# Mutational analysis of a nanobody designed against a RelE/ParE family toxin

Target, a type II toxin-antitoxin system RelE/ParE family toxin from a Spirochaetaceae bacterium: MIRIIWSTIAAQDLDDIVSWILDNHSTRQAESFVNTIDAEVQQLLQQPQSGRVIPELERQNITKYHELVLPPWRLFYTIDSDQVLIHAVIDGKRNIEDVLLRRNIR

Starting nanobody (VHH): QVQLVESGGGLVQAEGSLRLSCLVSGDVPFILVMGWYRQAPGKQREFVARIGLFGNTKYADSVRGRFTISKDNSKKTLYLQMGSLQPEDTAVYYCRLESGETYWGQGTQVTVSS

The site is mostly helical, running from target Thr8 to Val34, with Trp6 contributed by a strand. Numbering is sequential along each chain, not by an antibody scheme. Nothing here is measured: all structures and effects on binding are model predictions. Each candidate is compared with the parent sequence, the best design up to that point.

## L32V and N56M

Nanobody Leu32 in CDR1 and Asn56 in CDR2 have no assignable contacts, since the starting design cannot be placed reliably. Mutating both is disfavored by the calculation. The pose remains uncertain, leaving no structural explanation.

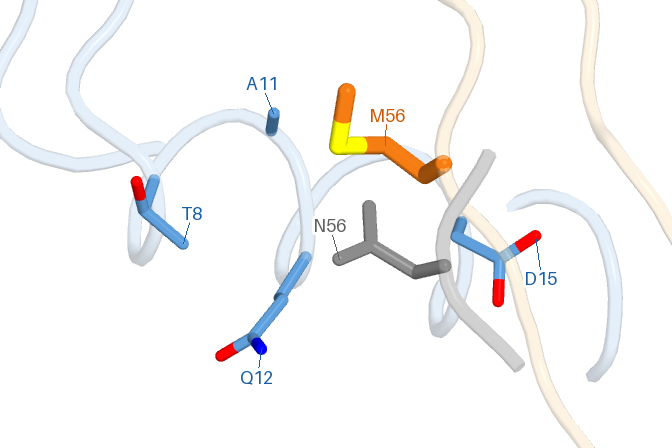
N56M with target Thr8, Ala11, Gln12 and Asp15; close-ups show old side chains in gray, new ones in orange and target residues in blue. Here and below, any dashes link polar atoms that lie close in one sampled model; a bond that most other predictions lack is treated as absent in the text.

## G100D and E101G

These mutations move an acidic side chain one step along CDR3, again without known contacts. Predicted affinity is about the same, and no reliable pose emerges.

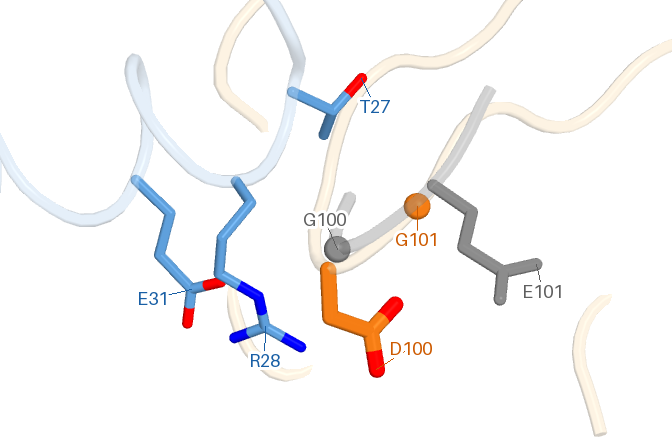
G100D and E101G with target Thr27, Arg28 and Glu31.

## N56T

Asn56, still without defined partners, becomes threonine. The result is a predicted gain, and this candidate becomes the parent sequence. The nanobody now docks, with Thr56 lying against target Asp15 and hydrogen-bonding to it through both side chain and backbone. A short, branched side chain bearing a hydroxyl probably suits this carboxylate better than the asparagine does.

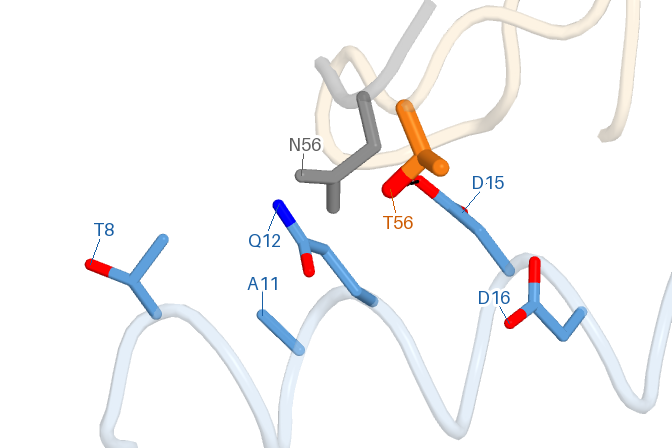
N56T with target Thr8, Ala11, Gln12, Asp15 and Asp16.

## V33I

Val33 in CDR1 rests against target Leu22. Enlarging it to isoleucine leaves predicted affinity essentially unchanged, and valine stays. Ile33 keeps the same partner, while nanobody Arg50 picks up contacts with target Asp15, Asp16 and Ser19 to no evident net benefit.

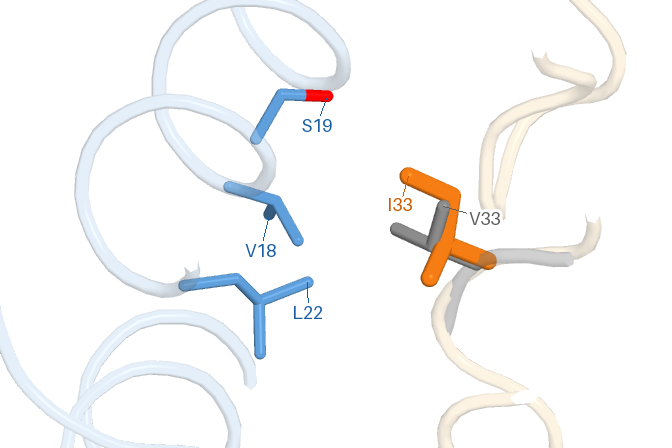
V33I with target Val18, Ser19 and Leu22.

## L32Y and F54M

Leu32 lies against target Ala30 and Glu31, while Phe54 in CDR2 covers Ala11, Leu14 and Asp15, bonding to the last through its backbone. The double mutant scores above the parent sequence and replaces it.

The pose shifts. Met54 retains the phenylalanine's contacts and also reaches target Trp6, perhaps because its flexible chain follows the hydrophobic surface better. Tyr32 only grazes Leu22. Nanobody Ile31 settles against Leu22 and Glu31, and Arg50 pairs with Asp16, while hydrogen bonds from nanobody Gly55, Glu98 and Gly100 disappear. Neither mutation can be credited alone.

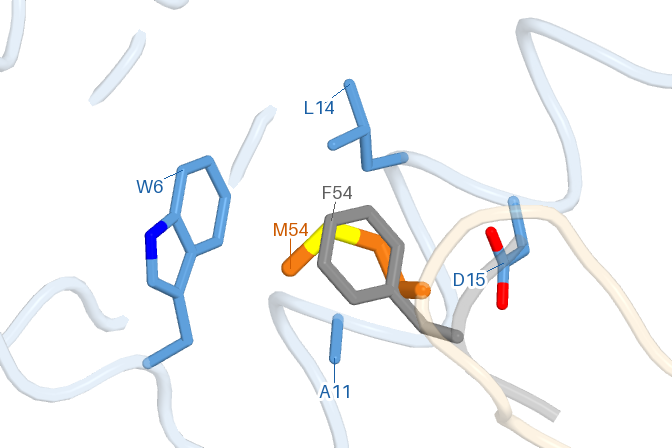
F54M with target Trp6, Ala11, Leu14 and Asp15.

## Y32N and M54F

Tyr32 is marginal to the interface, whereas Met54 spans target Trp6, Ala11, Leu14 and Asp15. Introducing asparagine and restoring phenylalanine brings a predicted loss. Asn32 is equally marginal, and Phe54 trades Trp6 and Ala11 for Val34, which nanobody Leu53 no longer touches. This suggests methionine fits better, although the second mutation prevents a clean comparison.

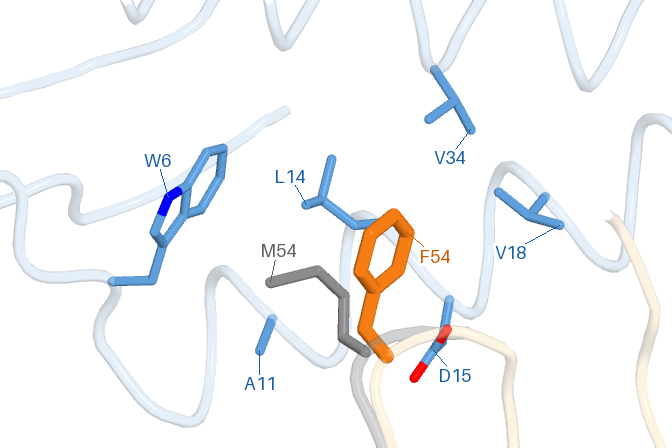
M54F with target Trp6, Ala11, Leu14, Asp15, Val18 and Val34.

## R50I and R96G

Arg50 in CDR2 and Arg96 in CDR3 form salt bridges with target Asp16 and Asp23, respectively. With both replaced, predicted affinity is far lower. Neither new residue holds a stable contact, and nanobody Val33 and Glu98 come away from Leu22. The acidic helix face probably needs these long, positive side chains, one or both.

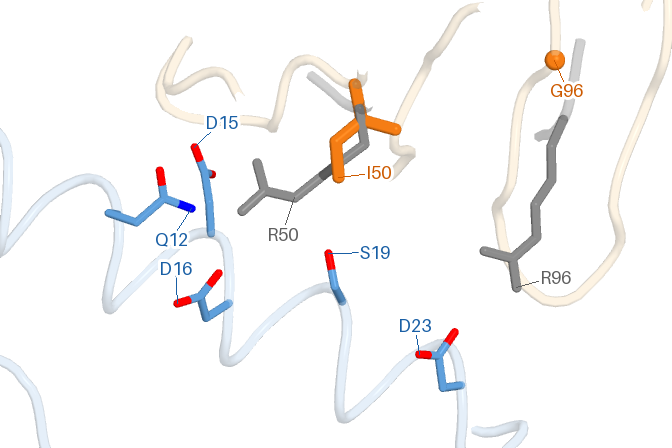
R50I and R96G with target Gln12, Asp15, Asp16, Ser19 and Asp23.

## F30L and T57Q

Phe30 in CDR1 only brushes target Glu31, as Thr57 in CDR2 does Gln12. The candidate scores level with the parent sequence and is not kept. Both replacements remain peripheral, which likely explains the indifference.

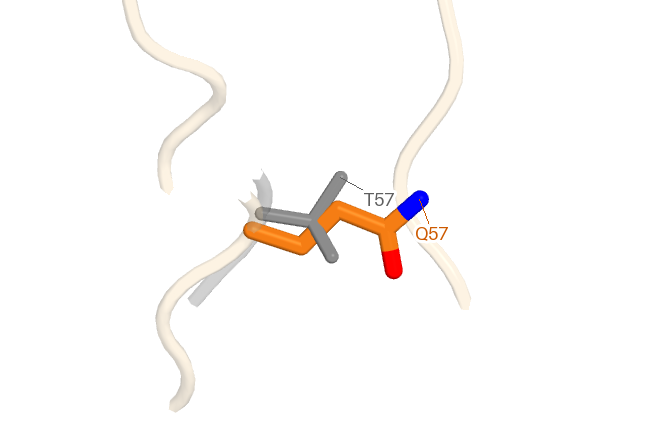
T57Q, with no target residue close enough to be drawn.

## M54V and T56N

Met54 and Thr56 both engage target Ala11 and Asp15, the former extending to Trp6 and Leu14, the latter to Gln12. Changing them together is strongly disfavored by the calculation. No reliable pose survives, as in the earlier designs lacking Thr56. Valine may also be too short to reach Trp6, but the two effects cannot be separated.

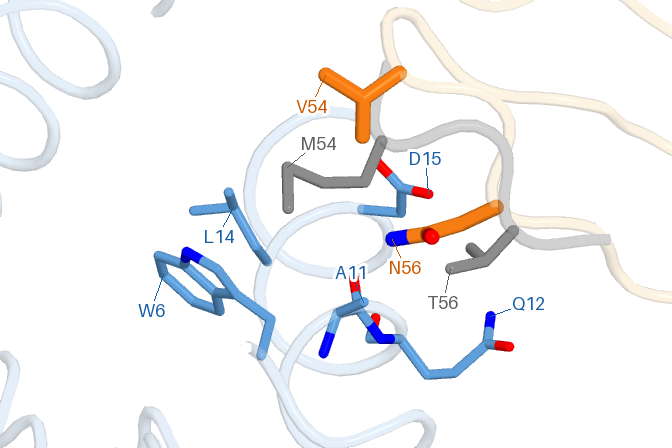
M54V and T56N, laid onto the parent sequence's pose, with target Trp6, Ala11, Gln12, Leu14 and Asp15.

## V33E and E98A

Val33 contacts target Ser19 and Leu22. Glu98 in CDR3 also touches Leu22, with its negative charge near that of Asp23. The pair of mutations yields a large predicted gain and is carried forward.

Glu33 preserves the packing and adds a hydrogen bond to Ser19, while Ala98 keeps Leu22 without the like-charge encounter. Tyr32 now lies against target Glu31 and Val34 and hydrogen-bonds to Glu31. Nanobody Ile31 loses its packing, and Ser99 its backbone bond to Thr27. Relieved repulsion and better polar pairing plausibly both contribute, in unknown proportion.

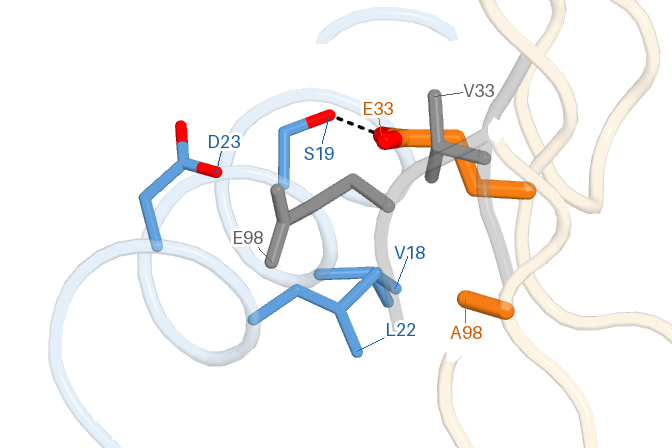
V33E and E98A with target Val18, Ser19, Leu22 and Asp23.

## L53N and R96H

Leu53 in CDR2 touches target Val34 and bonds to Asp15 through its backbone, while Arg96 pairs with Asp23. This candidate scores far below the parent sequence. Asn53 retains only the backbone bond, and His96, shorter and mostly uncharged, finds no lasting partner. Tyr32 also loses its hydrogen bond. Either the missing hydrophobic contact or the missing salt bridge could be responsible.

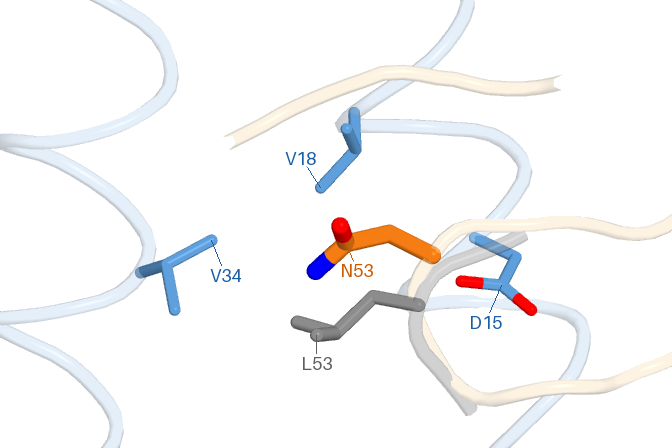
L53N with target Asp15, Val18 and Val34.

## G100D

Gly100 skims target Thr27. Aspartate here makes no appreciable difference to predicted affinity and is not adopted. Its backbone bonds to Thr27, perhaps offsetting the hydrogen bonds lost from nanobody Tyr32 to Glu31 and from Thr102 to Thr27.

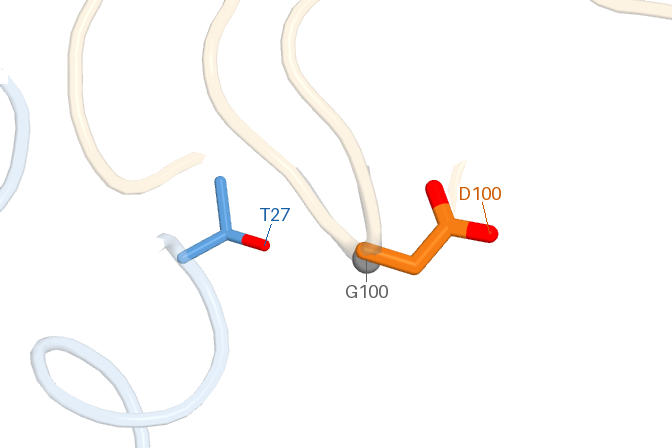
G100D with target Thr27.

## R50T

Arg50 now lies along target Asp15, pairs with Asp16 and hydrogen-bonds to Ser19. Threonine in its place causes a large predicted loss. Thr50 makes no stable contact, Tyr32 loses its bond to Glu31, and Thr56 leaves Ala11. This single mutation isolates the importance of Arg50, whose reach and charge a small hydroxyl side chain apparently cannot replace.

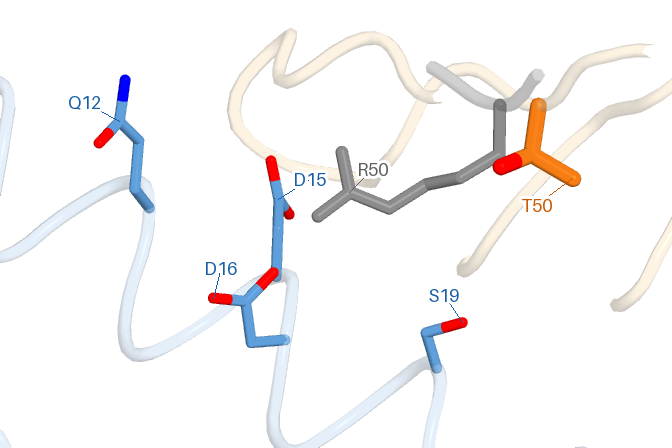
R50T with target Gln12, Asp15, Asp16 and Ser19.

## G55S

Gly55 in CDR2 has only slight contact with target Asp15. The calculation is indifferent to serine, so glycine remains. Ser55 is similarly detached, suggesting room for a small side chain but little for it to do.

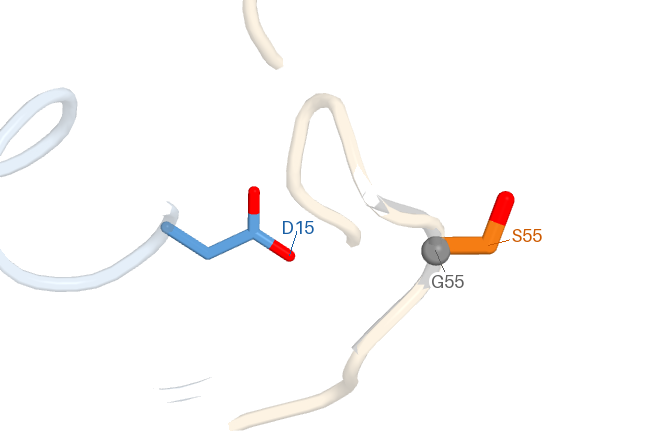
G55S with target Asp15.

## Y32R and A98K

Tyr32 engages target Glu31 and Val34, and Ala98 touches Leu22. With basic residues at both positions, predicted affinity is much lower. Lys98 does form a salt bridge with Asp23, but Arg32 merely grazes Leu22. Nanobody Ile31 moves onto Leu22, Glu31 and Val34, while Glu33 loses its packing and Arg50 leaves Asp15. The rearrangement seemingly costs more than the new ion pair returns.

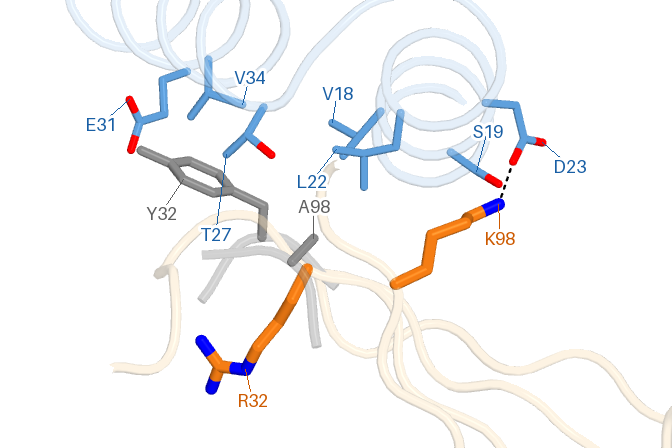
Y32R and A98K with target Val18, Ser19, Leu22, Asp23, Thr27, Glu31 and Val34.

## R50F and G100A

Arg50 engages target Asp15, Asp16 and Ser19, whereas Gly100 scarcely meets Thr27. The combination is heavily disfavored by the calculation. Phe50 only skirts Asp16 and Ser19, and nanobody Thr56 gains a hydrogen bond to Gln12. Ala100 brings the same exchange of hydrogen bonds seen with the tolerated G100D, so losing arginine is the likelier cause. Bulk appears to be no substitute for charge.

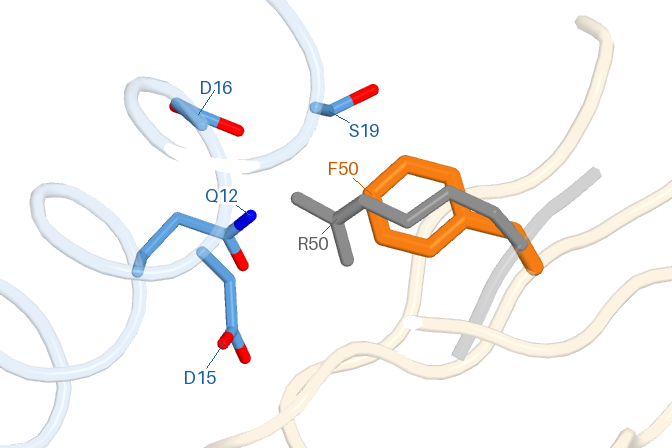
R50F with target Gln12, Asp15, Asp16 and Ser19.

## S99R

Ser99 in CDR3 makes only glancing contact with target Thr27. The arginine variant scores far below the parent sequence. Arg99 is just as peripheral, and the contacts do not account for the loss.

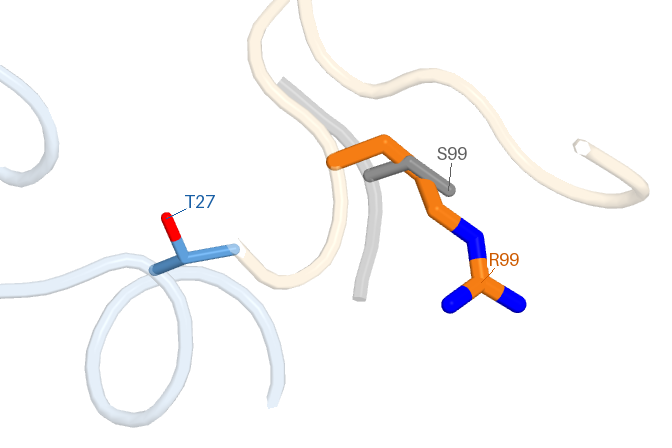
S99R with target Thr27.

## The resulting design

The best design carries L32Y, V33E, F54M, N56T and E98A. It scores far above the start and has a confidently predicted interface.

Its sequence is: QVQLVESGGGLVQAEGSLRLSCLVSGDVPFIYEMGWYRQAPGKQREFVARIGLMGTTKYADSVRGRFTISKDNSKKTLYLQMGSLQPEDTAVYYCRLASGETYWGQGTQVTVSS

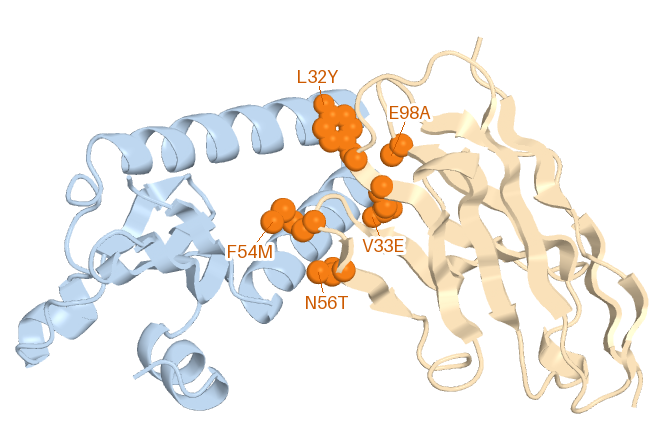
The final complex, with the target in pale blue, the nanobody in pale orange and side chains differing from the start as orange spheres.

## What the predictions favor

The predictions favor a binder that complements the target's acidic helix face. Single mutations give the firmest support to nanobody Thr56, a compact hydrogen-bond donor for Asp15, and Arg50, a long cation reaching Asp16 and Ser19. Lys58 also pairs with Asp16, though it is never varied. Arg96 pairs with Asp23, and both candidates that replace it, each with a second mutation, score far lower.

Paired mutations support hydrophobic contacts around these anchors: flexible Met54 toward target Trp6, Ala11 and Leu14, Leu53 against Val34, and aromatic Tyr32 across Glu31 and Val34. Beside Leu22, they favor Glu33, which accepts a hydrogen bond from Ser19, together with small, neutral Ala98. Nanobody positions 30, 55, 57 and 100 tolerate the changes tried on them without benefit, apart from G100A, whose effect is masked by R50F.

The calculations argue against removing either anchoring arginine, returning to Asn56, or probably leaving an acid near target Asp23. They also discourage adding positive charge indiscriminately: despite the acidic site, both S99R and the Y32R and A98K pair bring large predicted losses.